# Mutations in a nanobody designed against ribosomal protein bS20

The target is small ribosomal subunit protein bS20 from an Acidobacteriota bacterium.

Target sequence: MATHKSAIKQNRQDTKRRLANRRHKTRVRTAVRATRAAIAAGDAEKAAGLMGPTISLLDRASKTSALHDNTVGRTKSRLQRAYNKLASK

Starting nanobody, numbered sequentially along the chain: QVQLVESGGGLVQPGGSLRLSCAASGFTLSYHETSWVRQAPGEGFEWVSSIIADVVMDDGDSAKGRFTTSRDDAKNTLYLQMSNLQPEDTGVYYCATVLYTLRGGGRTSWGQGTQVTVSS

Structure prediction before any mutation:
Amino acid sequence: MATHKSAIKQNRQDTKRRLANRRHKTRVRTAVRATRAAIAAGDAEKAAGLMGPTISLLDRASKTSALHDNTVGRTKSRLQRAYNKLASK
Amino acid sequence: QVQLVESGGGLVQPGGSLRLSCAASGFTLSYHETSWVRQAPGEGFEWVSSIIADVVMDDGDSAKGRFTTSRDDAKNTLYLQMSNLQPEDTGVYYCATVLYTLRGGGRTSWGQGTQVTVSS
Repeated sequence: MATHKSAIKQNRQDTKRRLANRRHKTRVRTAVRATRAAIAAGDAEKAAGLMGPTISLLDRASKTSALHDNTVGRTKSRLQRAYNKLASK
Repeated sequence: QVQLVESGGGLVQPGGSLRLSCAASGFTLSYHETSWVRQAPGEGFEWVSSIIADVVMDDGDSAKGRFTTSRDDAKNTLYLQMSNLQPEDTGVYYCATVLYTLRGGGRTSWGQGTQVTVSS
């Protein structure tokens, strides 16, 4: 039978997990926004520098369940397509 | 010419603090992934933190929450604020940047390192 102290400890662990996921989502959102903006501006150096690390963050977010797999897949596909168009010029 | 120059290391007592700097030239720091990496005497390289597009990742085991990474874009300089230093933090601290082009193929540029010694 769970005690009052056991219930308090469980709630604290759940709160830590929710904060970590929120932090991870914000990190991914920030990186994607910066990468998308660099591609849209035609900034070849910045887009090239950010693309790899941003894809890595998206993949990590999928593994940690901070973002749904479908959301990660869609975001990666759109980024890669835009990046390829810039790189082919 | 791409260059990274670390500074700010020194001798400090356990519990002390240091602020390391990594001044970059020949490229824009905020456009690339840049990391702090350290090497203790006789050991391999240990990742400390990275910064990507204003996103700081520093939640590995090496610093145990005692280090803060930041960047000053106007000075094109990366910082590592270290607190509550312990003898285990002794080593050479490097900054390293992965530089990519649109055609792919990243290369890593390293600074020369700055020595941090934590001793009574």

All structures here are computed, and so is every verdict on whether a mutation strengthens, weakens or maintains binding.

Round 1. Mutating Tyr31 to Glu in CDR1 is expected to hurt binding severely. In the starting design, which is the first reference, the tyrosine lies against target Glu45 and Lys46. The mutant has no reliable modelled pose, probably because it loses the broad ring that covers those side chains.

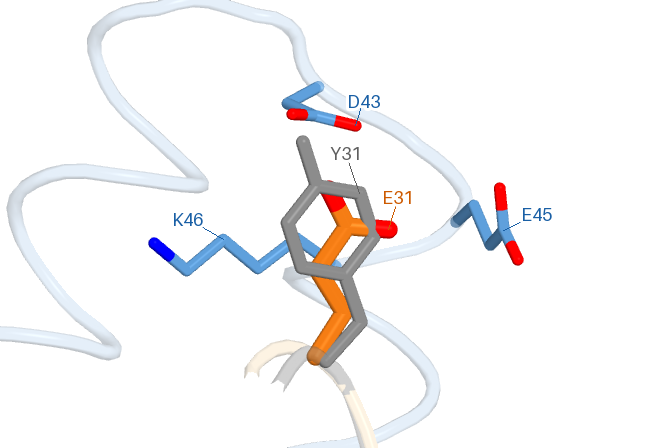
Tyr31 to Glu, overlaid on the reference pose by target Asp43, Glu45 and Lys46, with the old side chain gray, the new one orange and target residues blue. Each close-up shows one of several predicted models, with close polar atoms joined by dashes; the discussion ignores those that don't recur across predictions.

Round 2. Asp59 to Tyr, in CDR2, is expected to hurt. The aspartate forms a salt bridge with target Arg27, whereas the tyrosine makes no stable contact. Binder Asp58 takes over the bridge and new contacts form with target Ala31 and Glu45, but binder Val55 leaves target Arg27 and binder Met57 leaves target Leu57. This rearrangement apparently fails to replace the original charge pair.

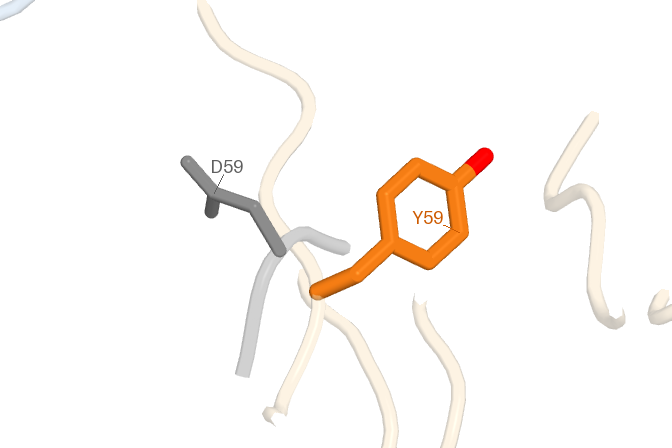
Asp59 to Tyr, with the old binder overlaid on the new pose and no target residue near enough to draw.

Round 3. Together, Tyr31 to Arg and His32 to Tyr are expected to hurt badly. The pair replaces both the ring resting on target Glu45 and Lys46 and the histidine that hydrogen-bonds to Glu45. Although arginine could in principle pair with that glutamate, no credible pose emerges, and the two effects cannot be separated.

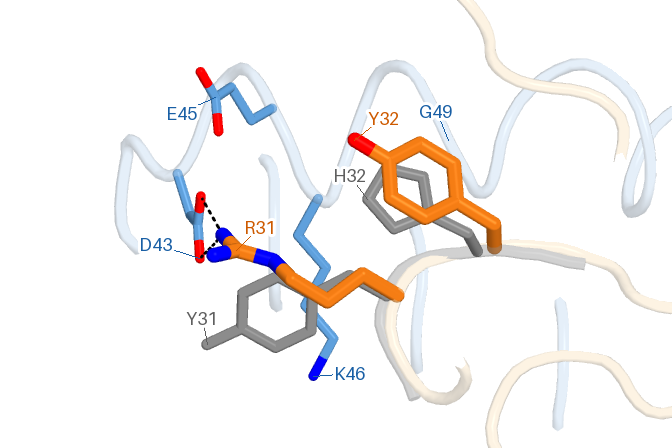
Tyr31 to Arg and His32 to Tyr, with target Asp43, Glu45, Lys46 and Gly49.

Round 4. Ser30 to Thr, in CDR1, is expected to hurt greatly. The serine only grazes target Leu50, yet adding a methyl group leaves the complex without a dependable pose. The contacts do not explain so large an effect.

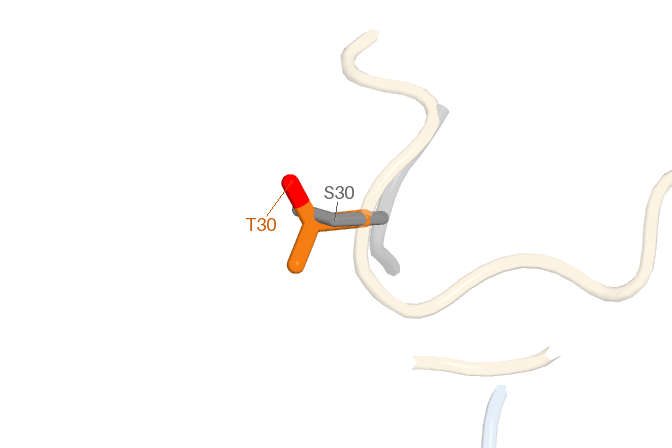
Ser30 to Thr, overlaid on the reference pose, with no target residue within drawing range.

Round 5. Tyr31 to Leu is expected to hurt severely. Leucine is hydrophobic and uncharged, but like glutamate it yields no reliable pose. This suggests that the surface of target Glu45 and Lys46 needs something more specific to tyrosine, such as its flat ring or its hydroxyl.

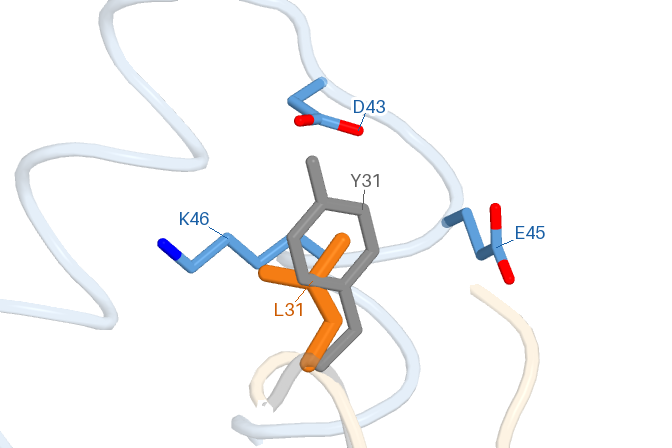
Tyr31 to Leu, overlaid on the reference pose beside target Asp43, Glu45 and Lys46.

Round 6. The combination of Thr28 to Ile, Val98 to Met and Tyr100 to Ser is expected to help, and becomes the reference. In CDR1, residue 28 brushes target Glu45 both before and after. In CDR3, residue 98 has no stable contact in either form, while the packing of Tyr100 on target Ala48 gives way to a light touch of serine on Ala48 and Gly49. Binder Leu102 gains a backbone hydrogen bond to target Tyr83. A smaller residue 100 may let the loop settle differently, but no single mutation can be credited.

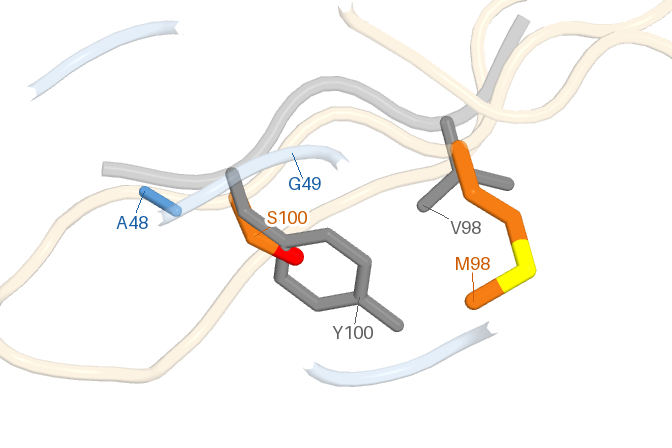
Tyr100 to Ser and Val98 to Met, with target Ala48 and Gly49.

Round 7. Val56 to Asp, in CDR2, is expected to hurt. The valine has only marginal contact with target Arg27, and the mutant makes a backbone hydrogen bond to it, with no salt bridge. The contacts do not account for the loss, though an acid so close to binder Asp58 and Asp59 may be unfavorable.

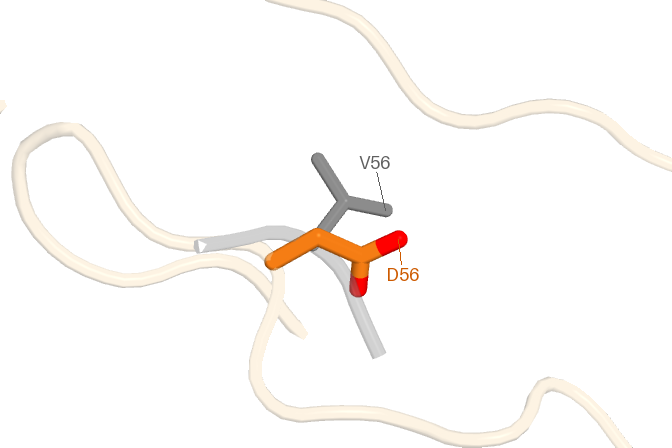
Val56 to Asp, with no target residue close enough to show.

Round 8. Introduced together, Ile52 to Pro, Ser100 to Asn and Thr101 to Tyr are expected to do substantial harm. In the reference, Ile52 in CDR2 packs against target Pro53 and Leu57, Ser100 skims target Ala48 and Gly49, and Thr101 has a backbone hydrogen bond to target Tyr83. The mutant cannot be placed with confidence. Proline could distort CDR2 and the larger residues could crowd CDR3, but the cause is unresolved.

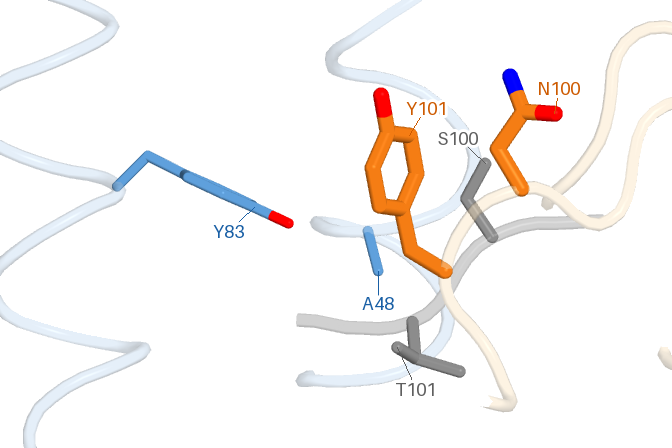
Thr101 to Tyr and Ser100 to Asn, overlaid on the reference pose near target Ala48 and Tyr83.

Round 9. Leu102 to Phe, in CDR3, is expected to hurt sharply. The leucine occupies a hydrophobic patch formed by helical target residues Ala44, Ala48, Tyr83, Leu86 and Ala87. Phenylalanine is also hydrophobic but gives no trustworthy pose, plausibly because its rigid ring is too large for the space.

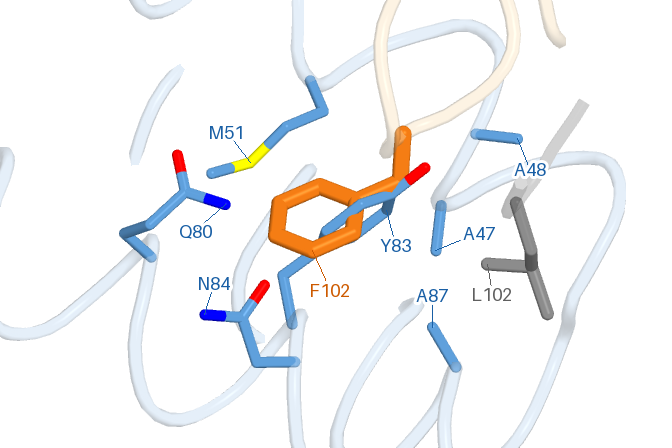
Leu102 to Phe, overlaid on the reference pose among target residues including Ala48, Met51, Tyr83 and Ala87.

Round 10. Tyr31 to Leu, His32 to Tyr and Leu102 to Pro are jointly expected to hurt severely. They alter the CDR1 residues that meet target Glu45, Lys46 and Gly49, along with the CDR3 residue that fills the hydrophobic patch. No reliable pose remains. Leu31 was already damaging alone, so this round says little about the other two mutations.

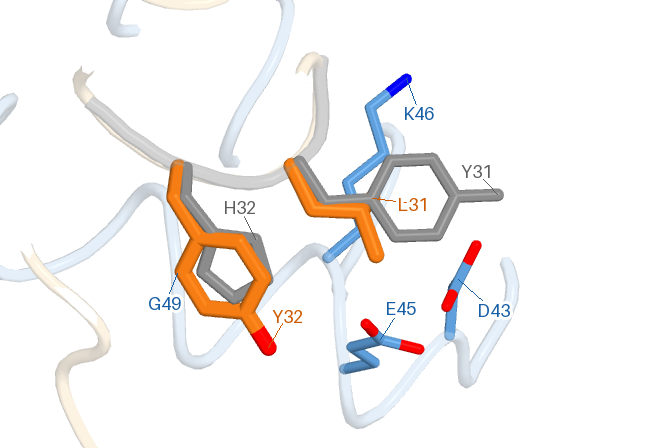
Tyr31 to Leu and His32 to Tyr, overlaid on the reference pose by target Asp43, Glu45, Lys46 and Gly49.

Round 11. Val56 to Ile with Leu102 to Ile is expected to help, and both are carried into the new reference. Ile56 grazes target Arg27 as valine did, and Ile102 covers the same patch as leucine. The backbone hydrogen bond from residue 102 to target Tyr83 disappears, as does the bond from binder His32 to target Glu45, so neither seems essential. Isoleucine may fit the patch more closely, but the contacts neither explain the gain nor assign it to one mutation.

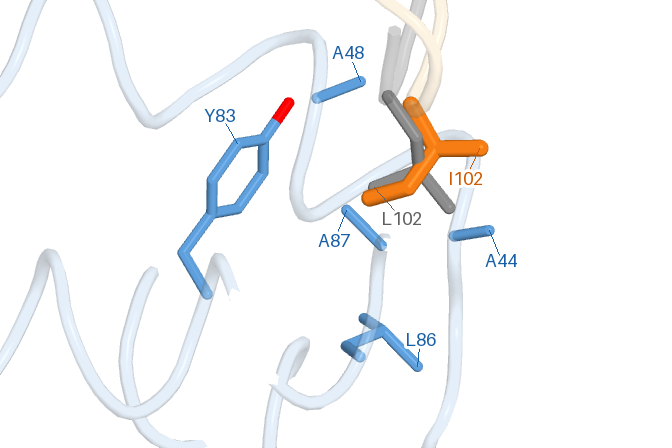
Leu102 to Ile, with target Ala44, Ala48, Tyr83, Leu86 and Ala87.

Round 12. His32 to Tyr, Glu33 to Val and Val55 to Gln together are expected to hurt considerably. The original residues rest, respectively, on target Gly49, on Pro53, and on Arg27 and Thr30. The mutant has no convincing pose. Larger side chains at 32 and 55 may crowd the target helices, although neither is tested alone.

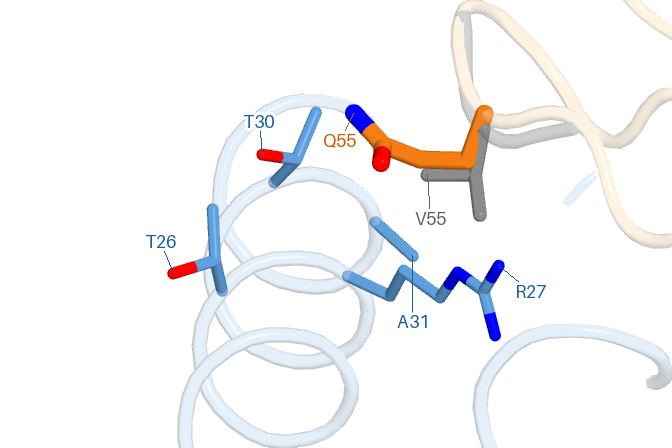
Val55 to Gln, overlaid on the reference pose near target Thr26, Arg27, Thr30 and Ala31.

Round 13. Glu33 to Leu, in CDR1, is expected to help, and the mutant becomes the reference. Both side chains pack against target Pro53, whose nonpolar ring offers a carboxylate no partner. Leucine probably preserves that packing without the cost of partly burying a charge. Elsewhere, binder Asp59 gains contact with target Arg23.

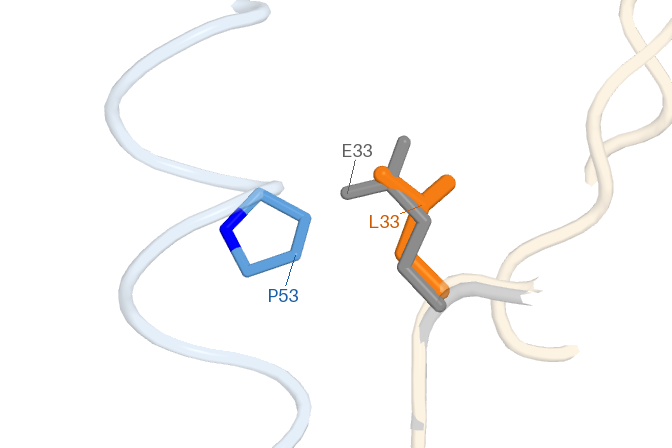
Glu33 to Leu, beside target Pro53.

Round 14. Ser30 to Trp, Tyr31 to Gln and Val55 to Glu are expected, as a set, to hurt badly. In the reference, Ser30 lies at the edge of target Leu50, Tyr31 covers target Glu45 and Lys46 and now hydrogen-bonds to target Asp43, and Val55 sits against target Arg27, Thr30 and Ala31. No secure pose is found for the mutant. The result agrees with the earlier sensitivity of positions 30 and 31, so it cannot be pinned on Glu55.

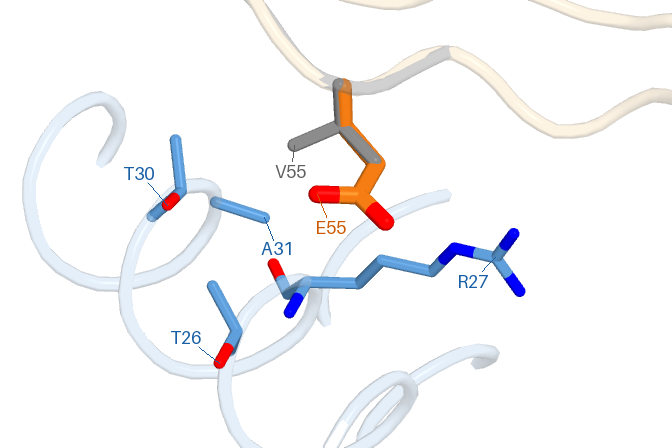
Val55 to Glu, overlaid on the reference pose by target Thr26, Arg27, Thr30 and Ala31.

Round 15. Phe27 to His with Val55 to Trp is expected to hurt greatly. Phe27 in CDR1 has no lasting target contact, while Val55 fits against the helix bearing target Arg27, Thr30 and Ala31. The mutant lacks a reliable pose. Tryptophan may be too bulky there, or histidine may weaken the internal support of CDR1.

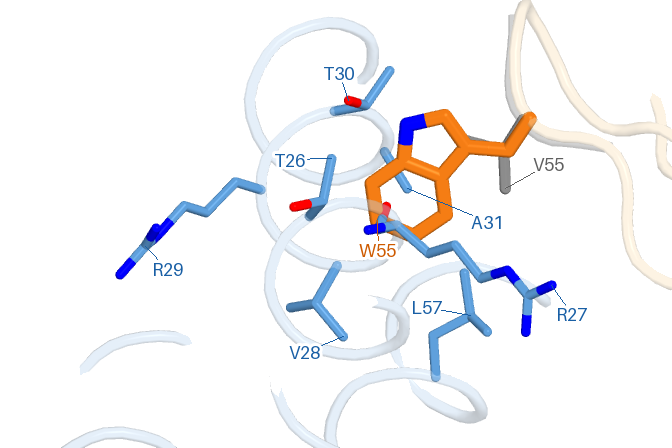
Val55 to Trp, overlaid on the reference pose near target residues including Arg27, Thr30, Ala31 and Leu57.

Round 16. Ile102 to Thr is expected to hurt severely. Threonine still reaches target Ala44 and Ala48 but loses Tyr83, Leu86 and Ala87. It shares isoleucine's branching but is shorter and polar, so it probably leaves the hydrophobic patch underfilled. Taken with the phenylalanine result, this points to a narrow size preference.

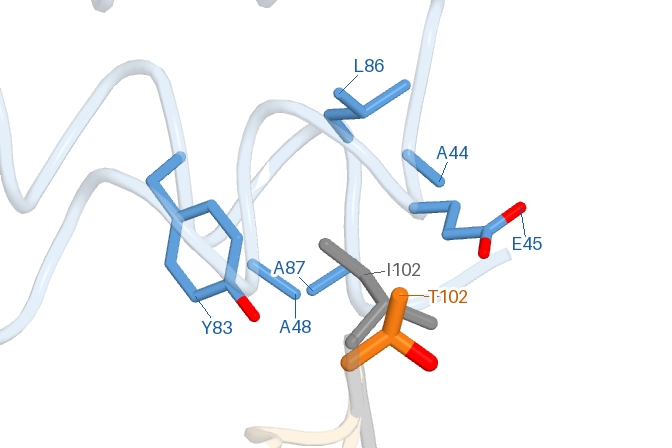
Ile102 to Thr, with target Ala44, Glu45, Ala48, Tyr83, Leu86 and Ala87.

Round 17. Asp59 to Gly is expected to hurt. In this reference the aspartate forms salt bridges with both target Arg23 and Arg27. Glycine makes no stable contact, and the binder adopts a different pose. As with tyrosine, the likely cause is the loss of negative charge facing this basic surface.

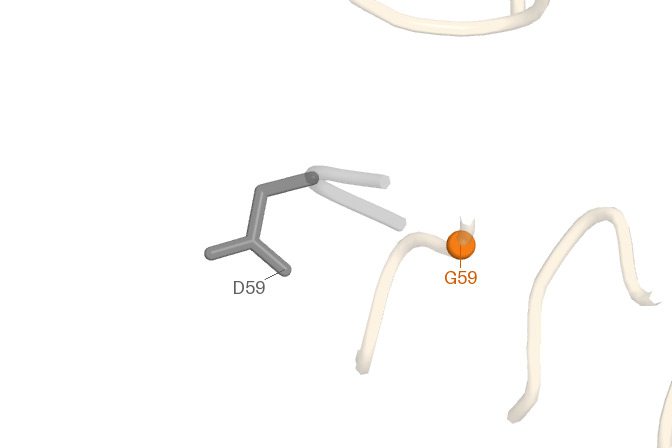
Asp59 to Gly, with the old binder overlaid on the new pose and no target residue near enough to draw.

The best design is the reference from round 13, which carries Thr28 to Ile, Glu33 to Leu, Val56 to Ile, Val98 to Met, Tyr100 to Ser and Leu102 to Ile. It is predicted to bind far better than the starting nanobody, and its interface is modelled with confidence.

Final sequence: QVQLVESGGGLVQPGGSLRLSCAASGFILSYHLTSWVRQAPGEGFEWVSSIIADVIMDDGDSAKGRFTTSRDDAKNTLYLQMSNLQPEDTGVYYCATMLSTIRGGGRTSWGQGTQVTVSS

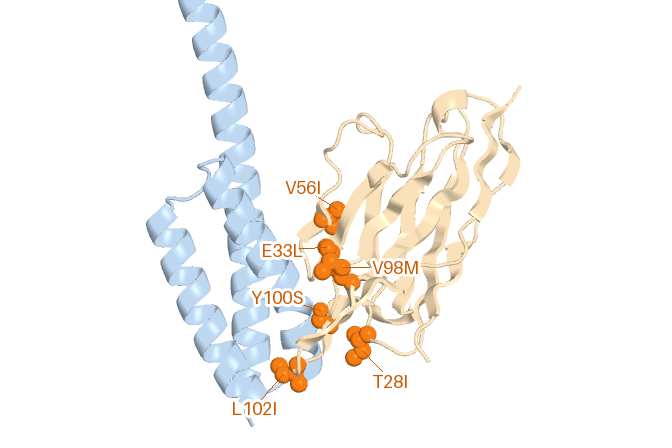
The final complex, with the target pale blue, the binder pale orange and side chains that differ from the start as orange spheres.

Against this target, the predictions favor a medium-sized aliphatic side chain, isoleucine or leucine, at binder position 102 to fill the patch of target Ala44, Ala48, Tyr83, Leu86 and Ala87. They favor tyrosine at binder position 31, over target Asp43, Glu45 and Lys46, and aspartate at binder position 59, facing target Arg23 and Arg27. Between these sites they favor nonpolar packing, with binder Leu33 and Ile52 on target Pro53, Ile52 also on target Leu50, and binder Val55 and Met57 along the helix bearing target Arg27.

The predictions disfavor an aromatic or small polar residue at binder position 102, replacement of Tyr31, loss of the acid at 59, aspartate at 56 and even a slight enlargement of Ser30. Replacing binder His32 or Val55 with larger residues also looks risky, though that evidence comes only from combined mutations.